# Mutating a minibinder against a Eubacteriales HNH domain-containing protein

The surface covered by this 91-residue helical minibinder was a patch of loops near the start of the target sequence, presenting two arginines, two tyrosines, some aliphatic side chains and exposed backbone. The target was an HNH domain-containing protein from Eubacteriales, possibly just one domain of it.

Target sequence: MARSIMQVGRYCYICKKEYNLYTTTNLEEHHVFGGPLRSLSEHYGLKVYLCHRHHNEPPTGVHFDATARWRLERDAKRAFDQRHGAGMLDKLIKKVQEDKADAV

Starting binder: SRLVRELLKSVRNAKGISEAERQELLNVINENKEYAEDEPEVKMEFIELIIGYIKQLIQSGKWDSKEANKIIKKLKKAYKKQFRKFLKMLQ

In silico complex, binder last:
């Protein structure tokens, strides 16, 4: 299990970013890129902790809020590219998508 | 680590905080203690988390500010030490 590259410590990422609040209870791990990209998110630590309100609860949970998902994807891209080079996450996602299409 | 050991001791002996809130703060420290044994920049983020959590307890009236600030003062000193180490690593 890879360590997150997006945050240090066990607290709700969105509570901290939006409200400067350390929420430390009822946390779930969220992989920023899900579905066929979940293993990429795990391998590169593109994951955060989210409280119930920001993970699975309408209307602010990331599964119900496209703006929140976009912000997490933006932040994940920045964190990845800072470590691996500009544009590198986009290239990696495209490569994974191509590899999965070829395997069908 | 020496930082985590001294912090836990200070929290266990702290005054002006309920036992429920003391235990929750001890849990937060223990859940994050692996970061206190890492590189200076990671250790700094651990310290920020603990300071931030303690400030929230003060602001919500769950911990006497005079007593809580004794621990915050120690944590700020530790943070400054790690910041100096981080700057040296950049050179």
């Amino acid at each position: 299990m890879a360590r997150s590259i997006m945050q240090v410590g066990r607290y709700c990422y969105i509570c901290k970013k939006e409200y400067n609040l350390y929420t430390t209870t009822n946390l779930e791990e969220h992989h920023v890129f899900g579905g066929p990209l979940r293993s990429l998110s795990e391998h590169y630590g593109l994951k955060v902790y989210l409280c119930h309100r920001h993970h699975n609860e309408p209307p602010t949970g990331v599964h119900f809020d496209a703006t929140a998902r976009w912000r997490l994807e933006r932040d994940a891209k920045r964190a990845f590219d800072q470590r691996h080079g500009a544009g590198m996450l986009d290239k990696l996602i495209k490569k994974v998508q191509e590899d999965k299409a070829d395997a069908v | 680590s020496r930082l985590v050991r001294e912090l836990l001791k200070s929290v266990r002996n702290a005054k002006g905080i309920s036992e429920a809130e003391r235990q929750e703060l001890l849990n937060v420290i223990n859940e994050n203690k692996e970061y206190a044994e890492d590189e200076p920049e990671v250790k700094m983020e651990f310290i920020e988390l603990i300071i931030g959590y303690i400030k929230q307890l003060i602001q919500s009236g769950k911990w006497d500010s005079k007593e809580a600030n004794k621990i915050i003062k120690k944590l700020k000193k530790a943070y400054k030490k790690q910041f100096r180490k981080f700057l040296k690593m950049l050179q």

All structures and binding effects here were computed rather than measured, so read them as predictions.

At the start, binder helix 2 and the following loop faced target Arg3, Val8, Gly9, Arg10 and Thr24, while helix 3 met target Val8, Tyr11, Leu21, Tyr22 and Thr24. Each step mutated the template, meaning the best binder so far, and was compared with it. Residues belong to the binder unless marked as the target's.

## Step 1: Serine in place of Tyr35

Tyr35, on helix 2, lay against target Arg3, Val8 and Gly9. With serine there, recognition of the target was predicted to deteriorate sharply. No reliable bound arrangement emerged, probably because serine was too small to cover the surface that the ring had buried.

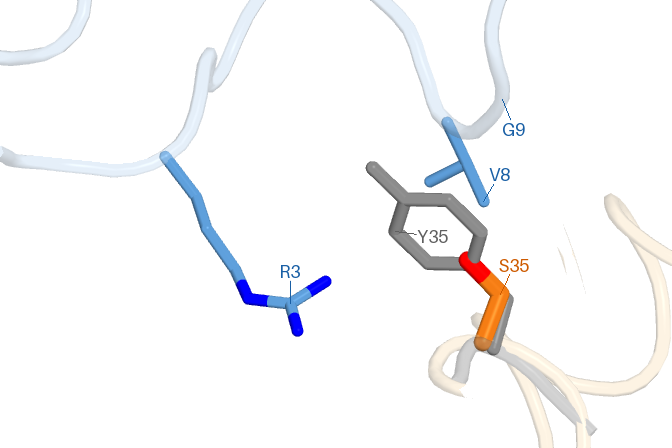
Serine in place of Tyr35 beside target Arg3, Val8 and Gly9, with the old side chain gray, the new one orange and target residues blue. Here and below, any dashes link polar atoms that lie close in one sampled model; the description keeps to bonds found in a majority of the models.

## Step 2: Threonine in place of Glu21

Glu21, on helix 2, had no steady contact with the target. The modelled grip of the threonine variant tightened, and it became the template. Thr21 made no steady contact either, so the interface did not explain the gain.

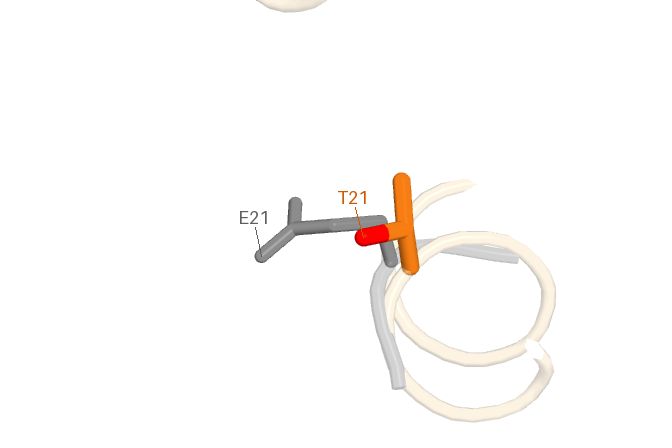
Threonine in place of Glu21, with no target residue near enough to draw.

## Step 3: Histidine in place of Val28, tryptophan in place of Tyr53

Val28 on helix 2 and Tyr53 on helix 3 both rested on target Thr24. The predicted interface after these mutations was far less stable. The binder could not be placed confidently; two larger side chains may have crowded the same spot.

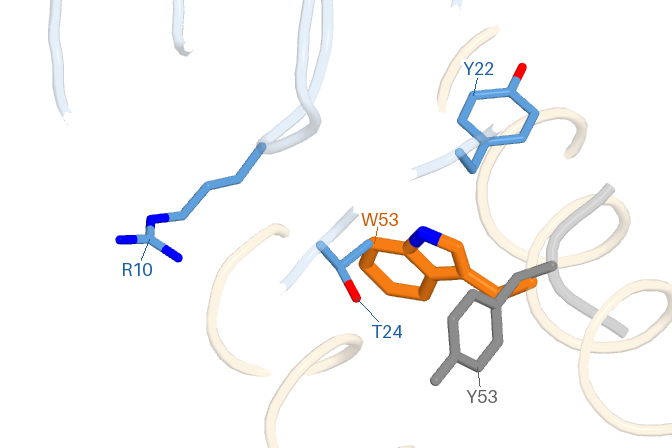
Tryptophan in place of Tyr53, with target Arg10, Tyr22 and Thr24.

## Step 4: Tryptophan in place of Glu31, histidine in place of Tyr35, isoleucine in place of Gln56

Glu31 grazed target Arg10 and Thr24, and Tyr35 covered target Arg3, Val8 and Gly9. Gln56, on helix 3, leaned on target Leu21 and Tyr22 and hydrogen-bonded to the latter's backbone. Once the mutations were made, the modelled interaction was severely undermined, with no dependable pose. Isoleucine's side chain cannot form that hydrogen bond, though any of the three could have been responsible.

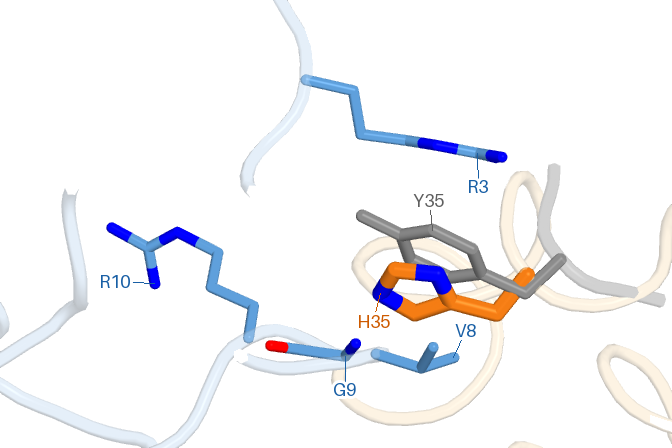
Histidine in place of Tyr35, overlaid on the template's pose, with target Arg3, Val8, Gly9 and Arg10.

## Step 5: Glutamate in place of Val28, glycine in place of Tyr35

Val28 sat against target Thr24, and Tyr35 against target Arg3, Val8 and Gly9. When it came to this pair, predicted binding got much worse, and the binder's position was uncertain. Glycine removed the ring and may have weakened the helix, while glutamate put charge at a nonpolar position.

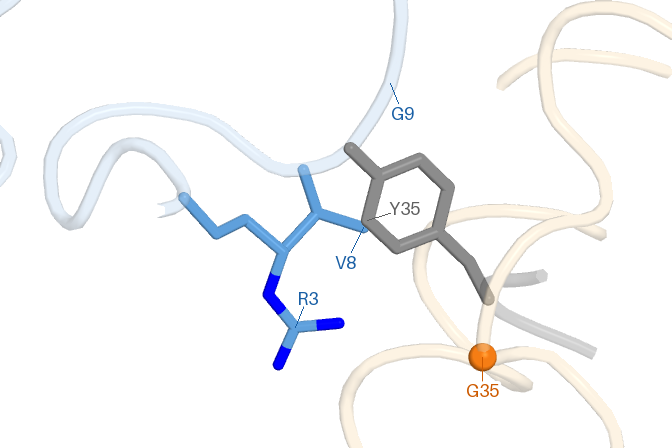
Glycine in place of Tyr35, overlaid on the template's pose, with target Arg3, Val8 and Gly9.

## Step 6: Glutamate in place of Tyr35, phenylalanine in place of both Gly52 and Gln56

Tyr35 covered target Arg3, Val8 and Gly9, Gly52 skimmed target Tyr22, and Gln56 held target Leu21 and Tyr22. The computed result was far weaker binding, without a trustworthy complex. Losing the tyrosine, losing the backbone hydrogen bond and crowding target Tyr22 were all possible causes.

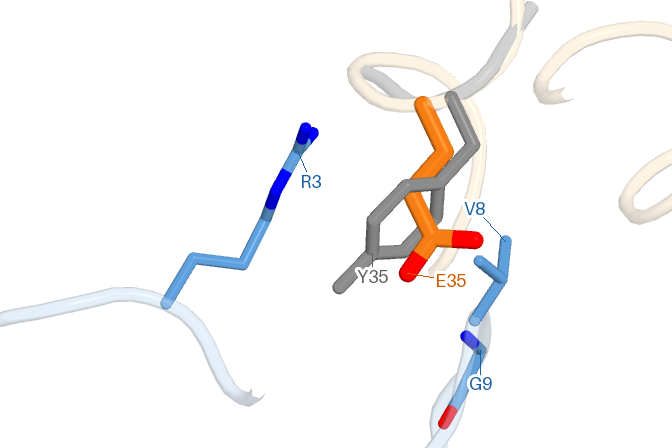
Glutamate in place of Tyr35, overlaid on the template's pose, with target Arg3, Val8 and Gly9.

## Step 7: Tryptophan in place of both Glu34 and Leu49, methionine in place of Glu45

Glu34 brushed target Arg3. On helix 3, Glu45 met target Val8, and Leu49 nestled against target Tyr11 and Tyr22. With these mutations, recognition was expected to deteriorate greatly. No convincing pose appeared; tryptophan may have overfilled the leucine's space, but its effect was not isolated.

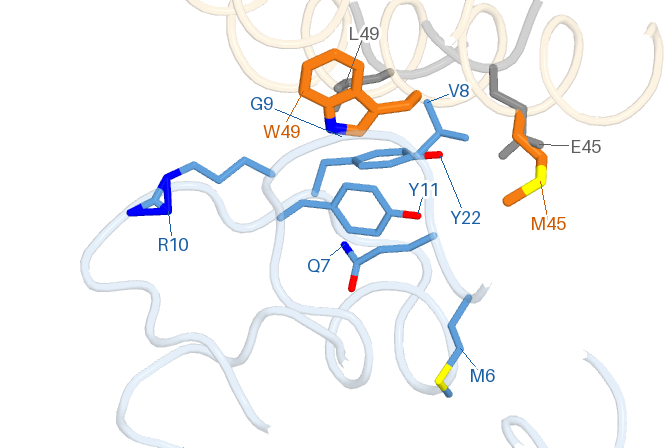
Tryptophan in place of Leu49 and methionine in place of Glu45, with target residues including Val8, Tyr11 and Tyr22.

## Step 8: Valine in place of Glu45, isoleucine in place of Gly52

Glu45 lay on target Val8, and Gly52 only just reached target Tyr22. This variant's predicted grip loosened drastically, leaving its placement unresolved. Both replacements branch close to the backbone, which may have been awkward where helix 3 approached the target.

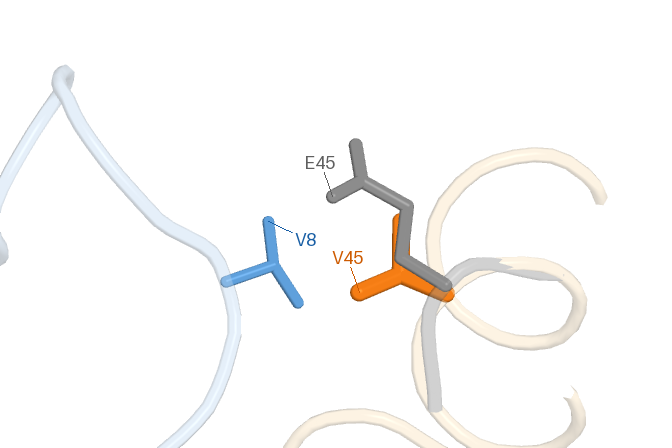
Valine in place of Glu45, overlaid on the template's pose, with target Val8.

## Step 9: Leucine in place of Val42, phenylalanine in place of Leu49

Val42, on helix 3, pressed on target Val8, and Leu49 on target Tyr11 and Tyr22. The modelled interface afterward was much less stable. Phe49 kept both tyrosines and added target Gly9 and Thr24, whereas Leu42 only grazed target Arg3 and Val8. Poorer packing at position 42 may have mattered, but the two effects could not be separated.

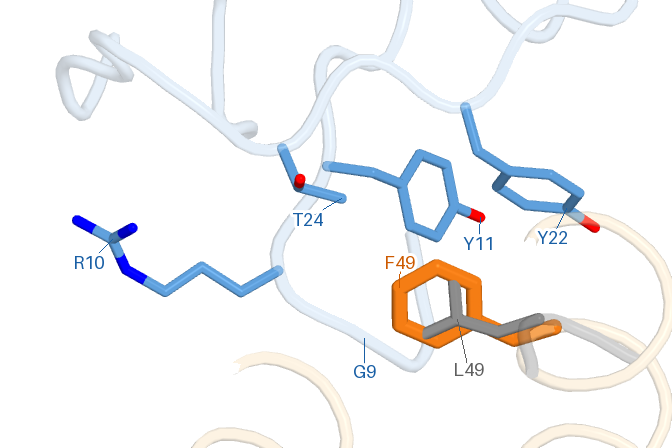
Phenylalanine in place of Leu49, with target Gly9, Arg10, Tyr11, Tyr22 and Thr24.

## Step 10: Aspartate in place of Tyr35, isoleucine in place of Glu48

Tyr35 spanned target Arg3, Val8 and Gly9, while Glu48 on helix 3 brushed target Tyr22. Once both were replaced, the predicted interaction was undermined. Asp35 formed a salt bridge with target Arg3 and still met target Val8, but Val42 lost its packing on target Val8, as did Leu49 on target Tyr11. The new charge pair apparently did not repay those losses.

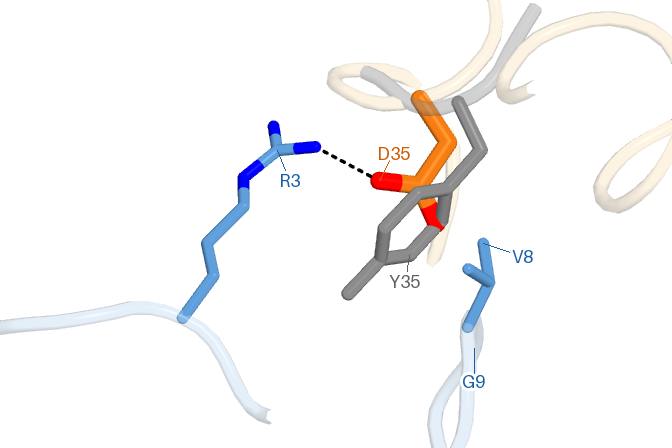
Aspartate in place of Tyr35, with target Arg3, Val8 and Gly9.

## Step 11: Glutamine in place of Glu34, methionine in place of Glu45

Glu34 lightly touched target Arg3, and Glu45 rested on target Val8. As for this pair, modelled binding got worse. Gln34 and Met45 kept the same contacts, which left the decline unexplained, although removing two negative charges near an arginine-bearing surface might have contributed.

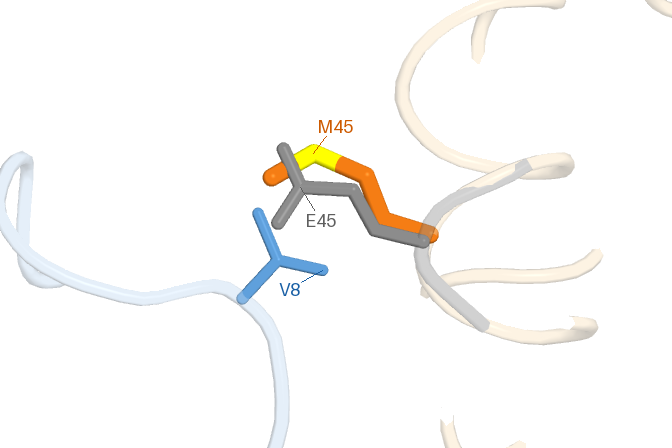
Methionine in place of Glu45, with target Val8.

## Step 12: Methionine in place of Phe46, valine in place of Tyr53

On helix 3, Phe46 had no lasting target contact, while Tyr53 lay on target Thr24. Binding was computed to be tighter, and both mutations entered the template. Met46 just reached target Val8, and Val53 skimmed target Tyr22 and Thr24. Such light contacts explained little, though shedding two rings may have let the helix settle better.

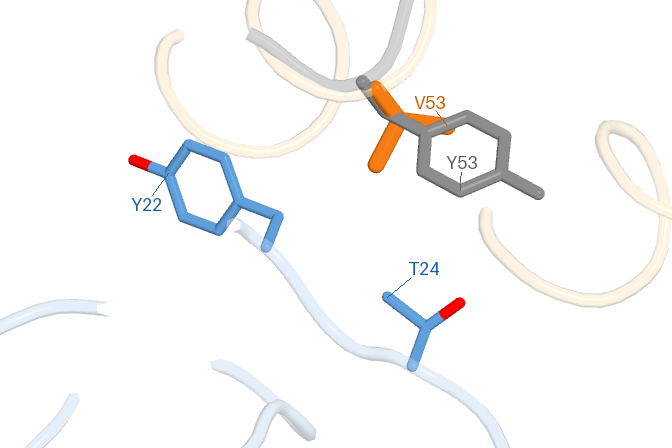
Valine in place of Tyr53, with target Tyr22 and Thr24.

## Step 13: Isoleucine in place of Leu49

Leu49 fitted against target Tyr11 and Tyr22. With isoleucine there, recognition was predicted to deteriorate severely, and no reliable complex emerged. The two residues share size and hydrophobicity, so shape was the likely cause: isoleucine branches one carbon nearer the backbone.

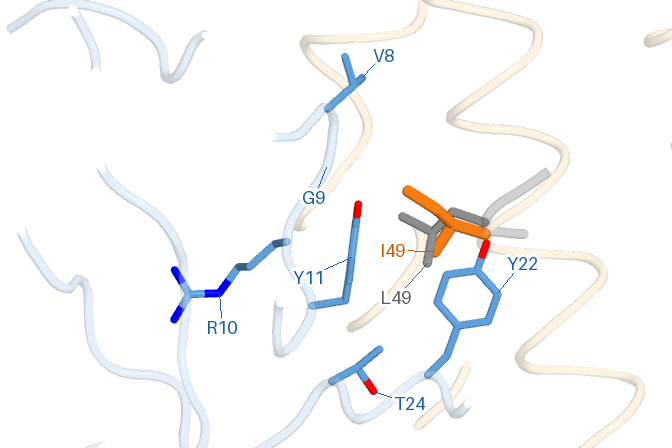
Isoleucine in place of Leu49, with target residues including Gly9, Tyr11 and Tyr22.

## Step 14: Aspartate in place of Glu31, tryptophan in place of Tyr35, phenylalanine in place of Leu49

Glu31 lay along target Arg10 in a salt bridge, Tyr35 covered target Arg3, Val8 and Gly9, and Leu49 met both target tyrosines. The variant's modelled grip neither tightened nor loosened appreciably, so the template stayed.

Asp31 kept the bridge, Trp35 had no steady contact, and Phe49 added target Gly9 and Thr24. Glu34 and Asp38 lost their bridges to target Arg3, while Glu37 gained one. Val42 left target Val8, but Glu34 now packed there and hydrogen-bonded to the backbone of target Gly9. This rearrangement plausibly offset the missing tyrosine.

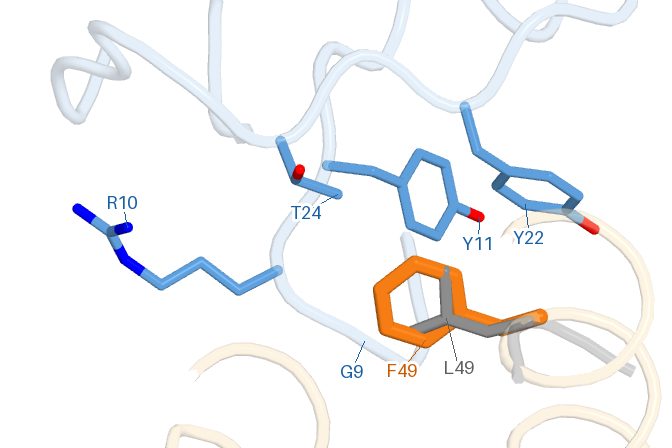
Phenylalanine in place of Leu49, with target Gly9, Arg10, Tyr11, Tyr22 and Thr24.

## Step 15: Methionine in place of Leu49

Leu49 again started against target Tyr11 and Tyr22. The predicted interface with methionine was about as stable as before, and leucine was retained. Met49 touched both tyrosines and target Gly9, while Val53 settled onto target Tyr22. A flexible, unbranched chain could presumably adapt where isoleucine could not.

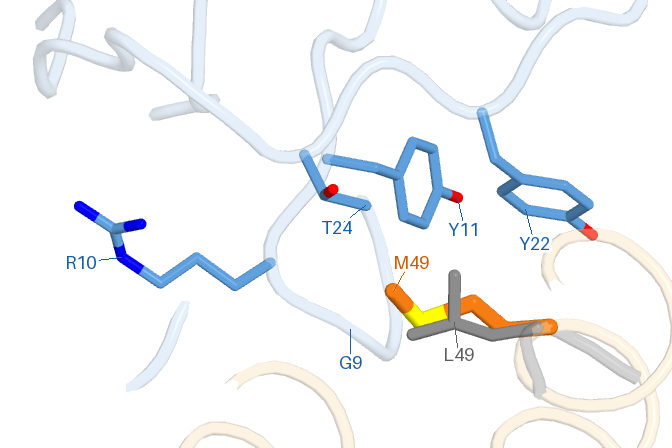
Methionine in place of Leu49, with target Gly9, Arg10, Tyr11, Tyr22 and Thr24.

## Step 16: Aspartate in place of Glu34, phenylalanine in place of Gly52, methionine in place of Gln56

Glu34 formed a salt bridge with target Arg3, Gly52 grazed target Tyr22, and Gln56 engaged target Leu21 and Tyr22. Once all three were mutated, the computed interaction was badly undermined, with no credible pose. As in step 6, bulk at position 52 came with loss of the hydrogen-bonding amide, and either could have hurt, as could the shorter acid.

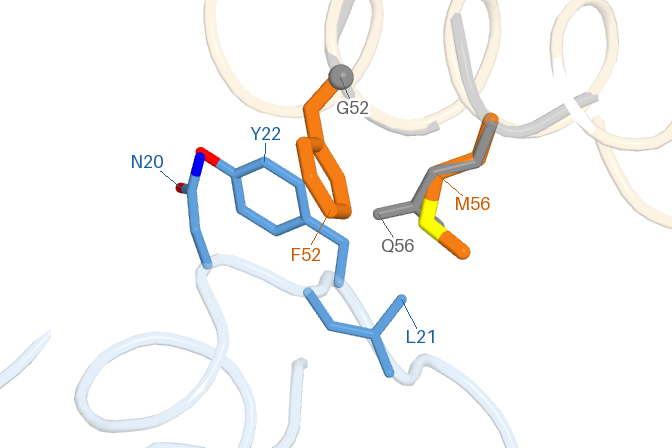
Methionine in place of Gln56 and phenylalanine in place of Gly52, overlaid on the template's pose, with target Asn20, Leu21 and Tyr22.

## Step 17: Tryptophan in place of Gln56

Gln56 lay against target Leu21 and Tyr22, hydrogen-bonding to the tyrosine's backbone. When it came to tryptophan, predicted binding got far worse. Trp56 retained only the contact with target Leu21, suggesting that a large ring could not substitute for a well-placed amide.

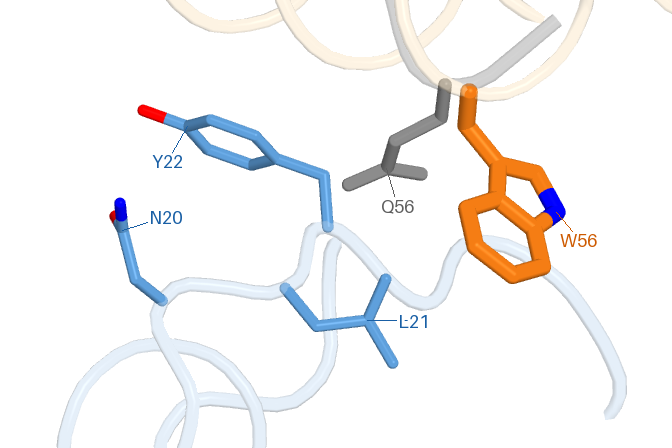
Tryptophan in place of Gln56, with target Asn20, Leu21 and Tyr22.

## Step 18: Arginine in place of Lys9, phenylalanine in place of Gln59, lysine in place of Tyr79

These residues, on helices 1, 3 and 4 respectively, had no steady target contacts. The computed outcome was tighter binding, and all three mutations were kept. None of the replacements engaged the target steadily either, so contacts offered no explanation.

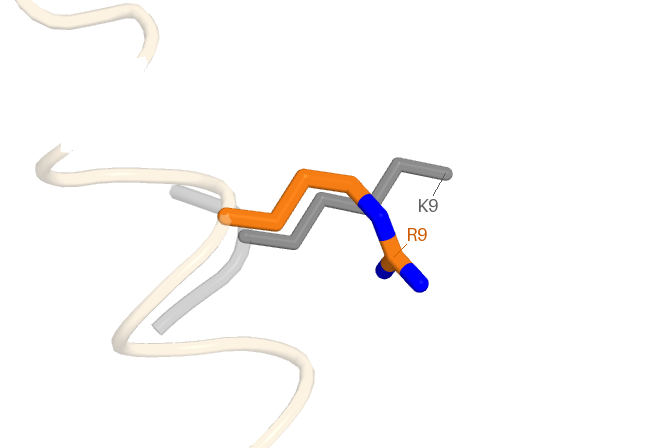
Arginine in place of Lys9, with no target residue near enough to draw.

## The resulting design and what the target favored

The best design came from step 18 and was predicted to bind far better than the start. It carried Arg9, Thr21, Met46, Val53, Phe59 and Lys79.

Final binder: SRLVRELLRSVRNAKGISEATRQELLNVINENKEYAEDEPEVKMEMIELIIGVIKQLIFSGKWDSKEANKIIKKLKKAKKKQFRKFLKMLQ

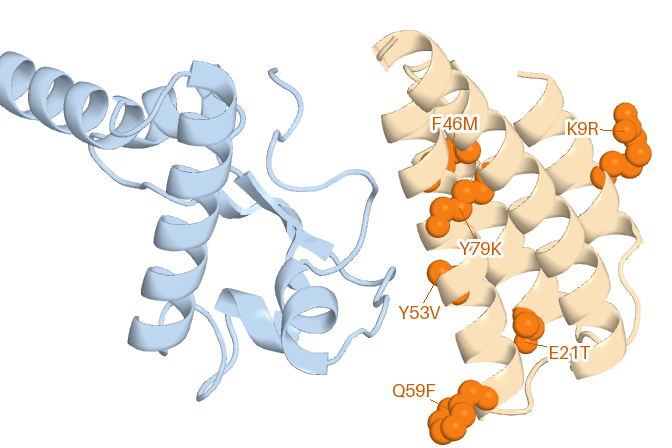
The whole final complex, with the target pale blue, the binder pale orange and side chains differing from the start as orange spheres.

The predictions favored preserving the core of this confidently modelled interface, since the gains came at its edge or away from it. That meant Tyr35 over target Arg3, Val8 and Gly9; leucine or methionine at position 49 against target Gly9, Tyr11 and Tyr22; Val42 and Glu45 on target Val8; and Val28 on target Thr24. The amides of Asn32 and Gln56 bonded to the backbone of target Arg10 and Tyr22, respectively. Acids matched the arginines, with Glu31 at target Arg10 and both Glu34 and Asp38 at target Arg3.

The clearest things to avoid were serine at position 35, isoleucine at 49 and tryptophan at 56. Bulk at Gly52 and removal of interface acids were also suspect, though tested only in combinations, while Trp35 and Phe49 were tolerated only together with Asp31 in a rearranged interface. Overall, the predictions favored closely fitting nonpolar side chains, flanked by amides for the target's exposed backbone and acids for its arginines.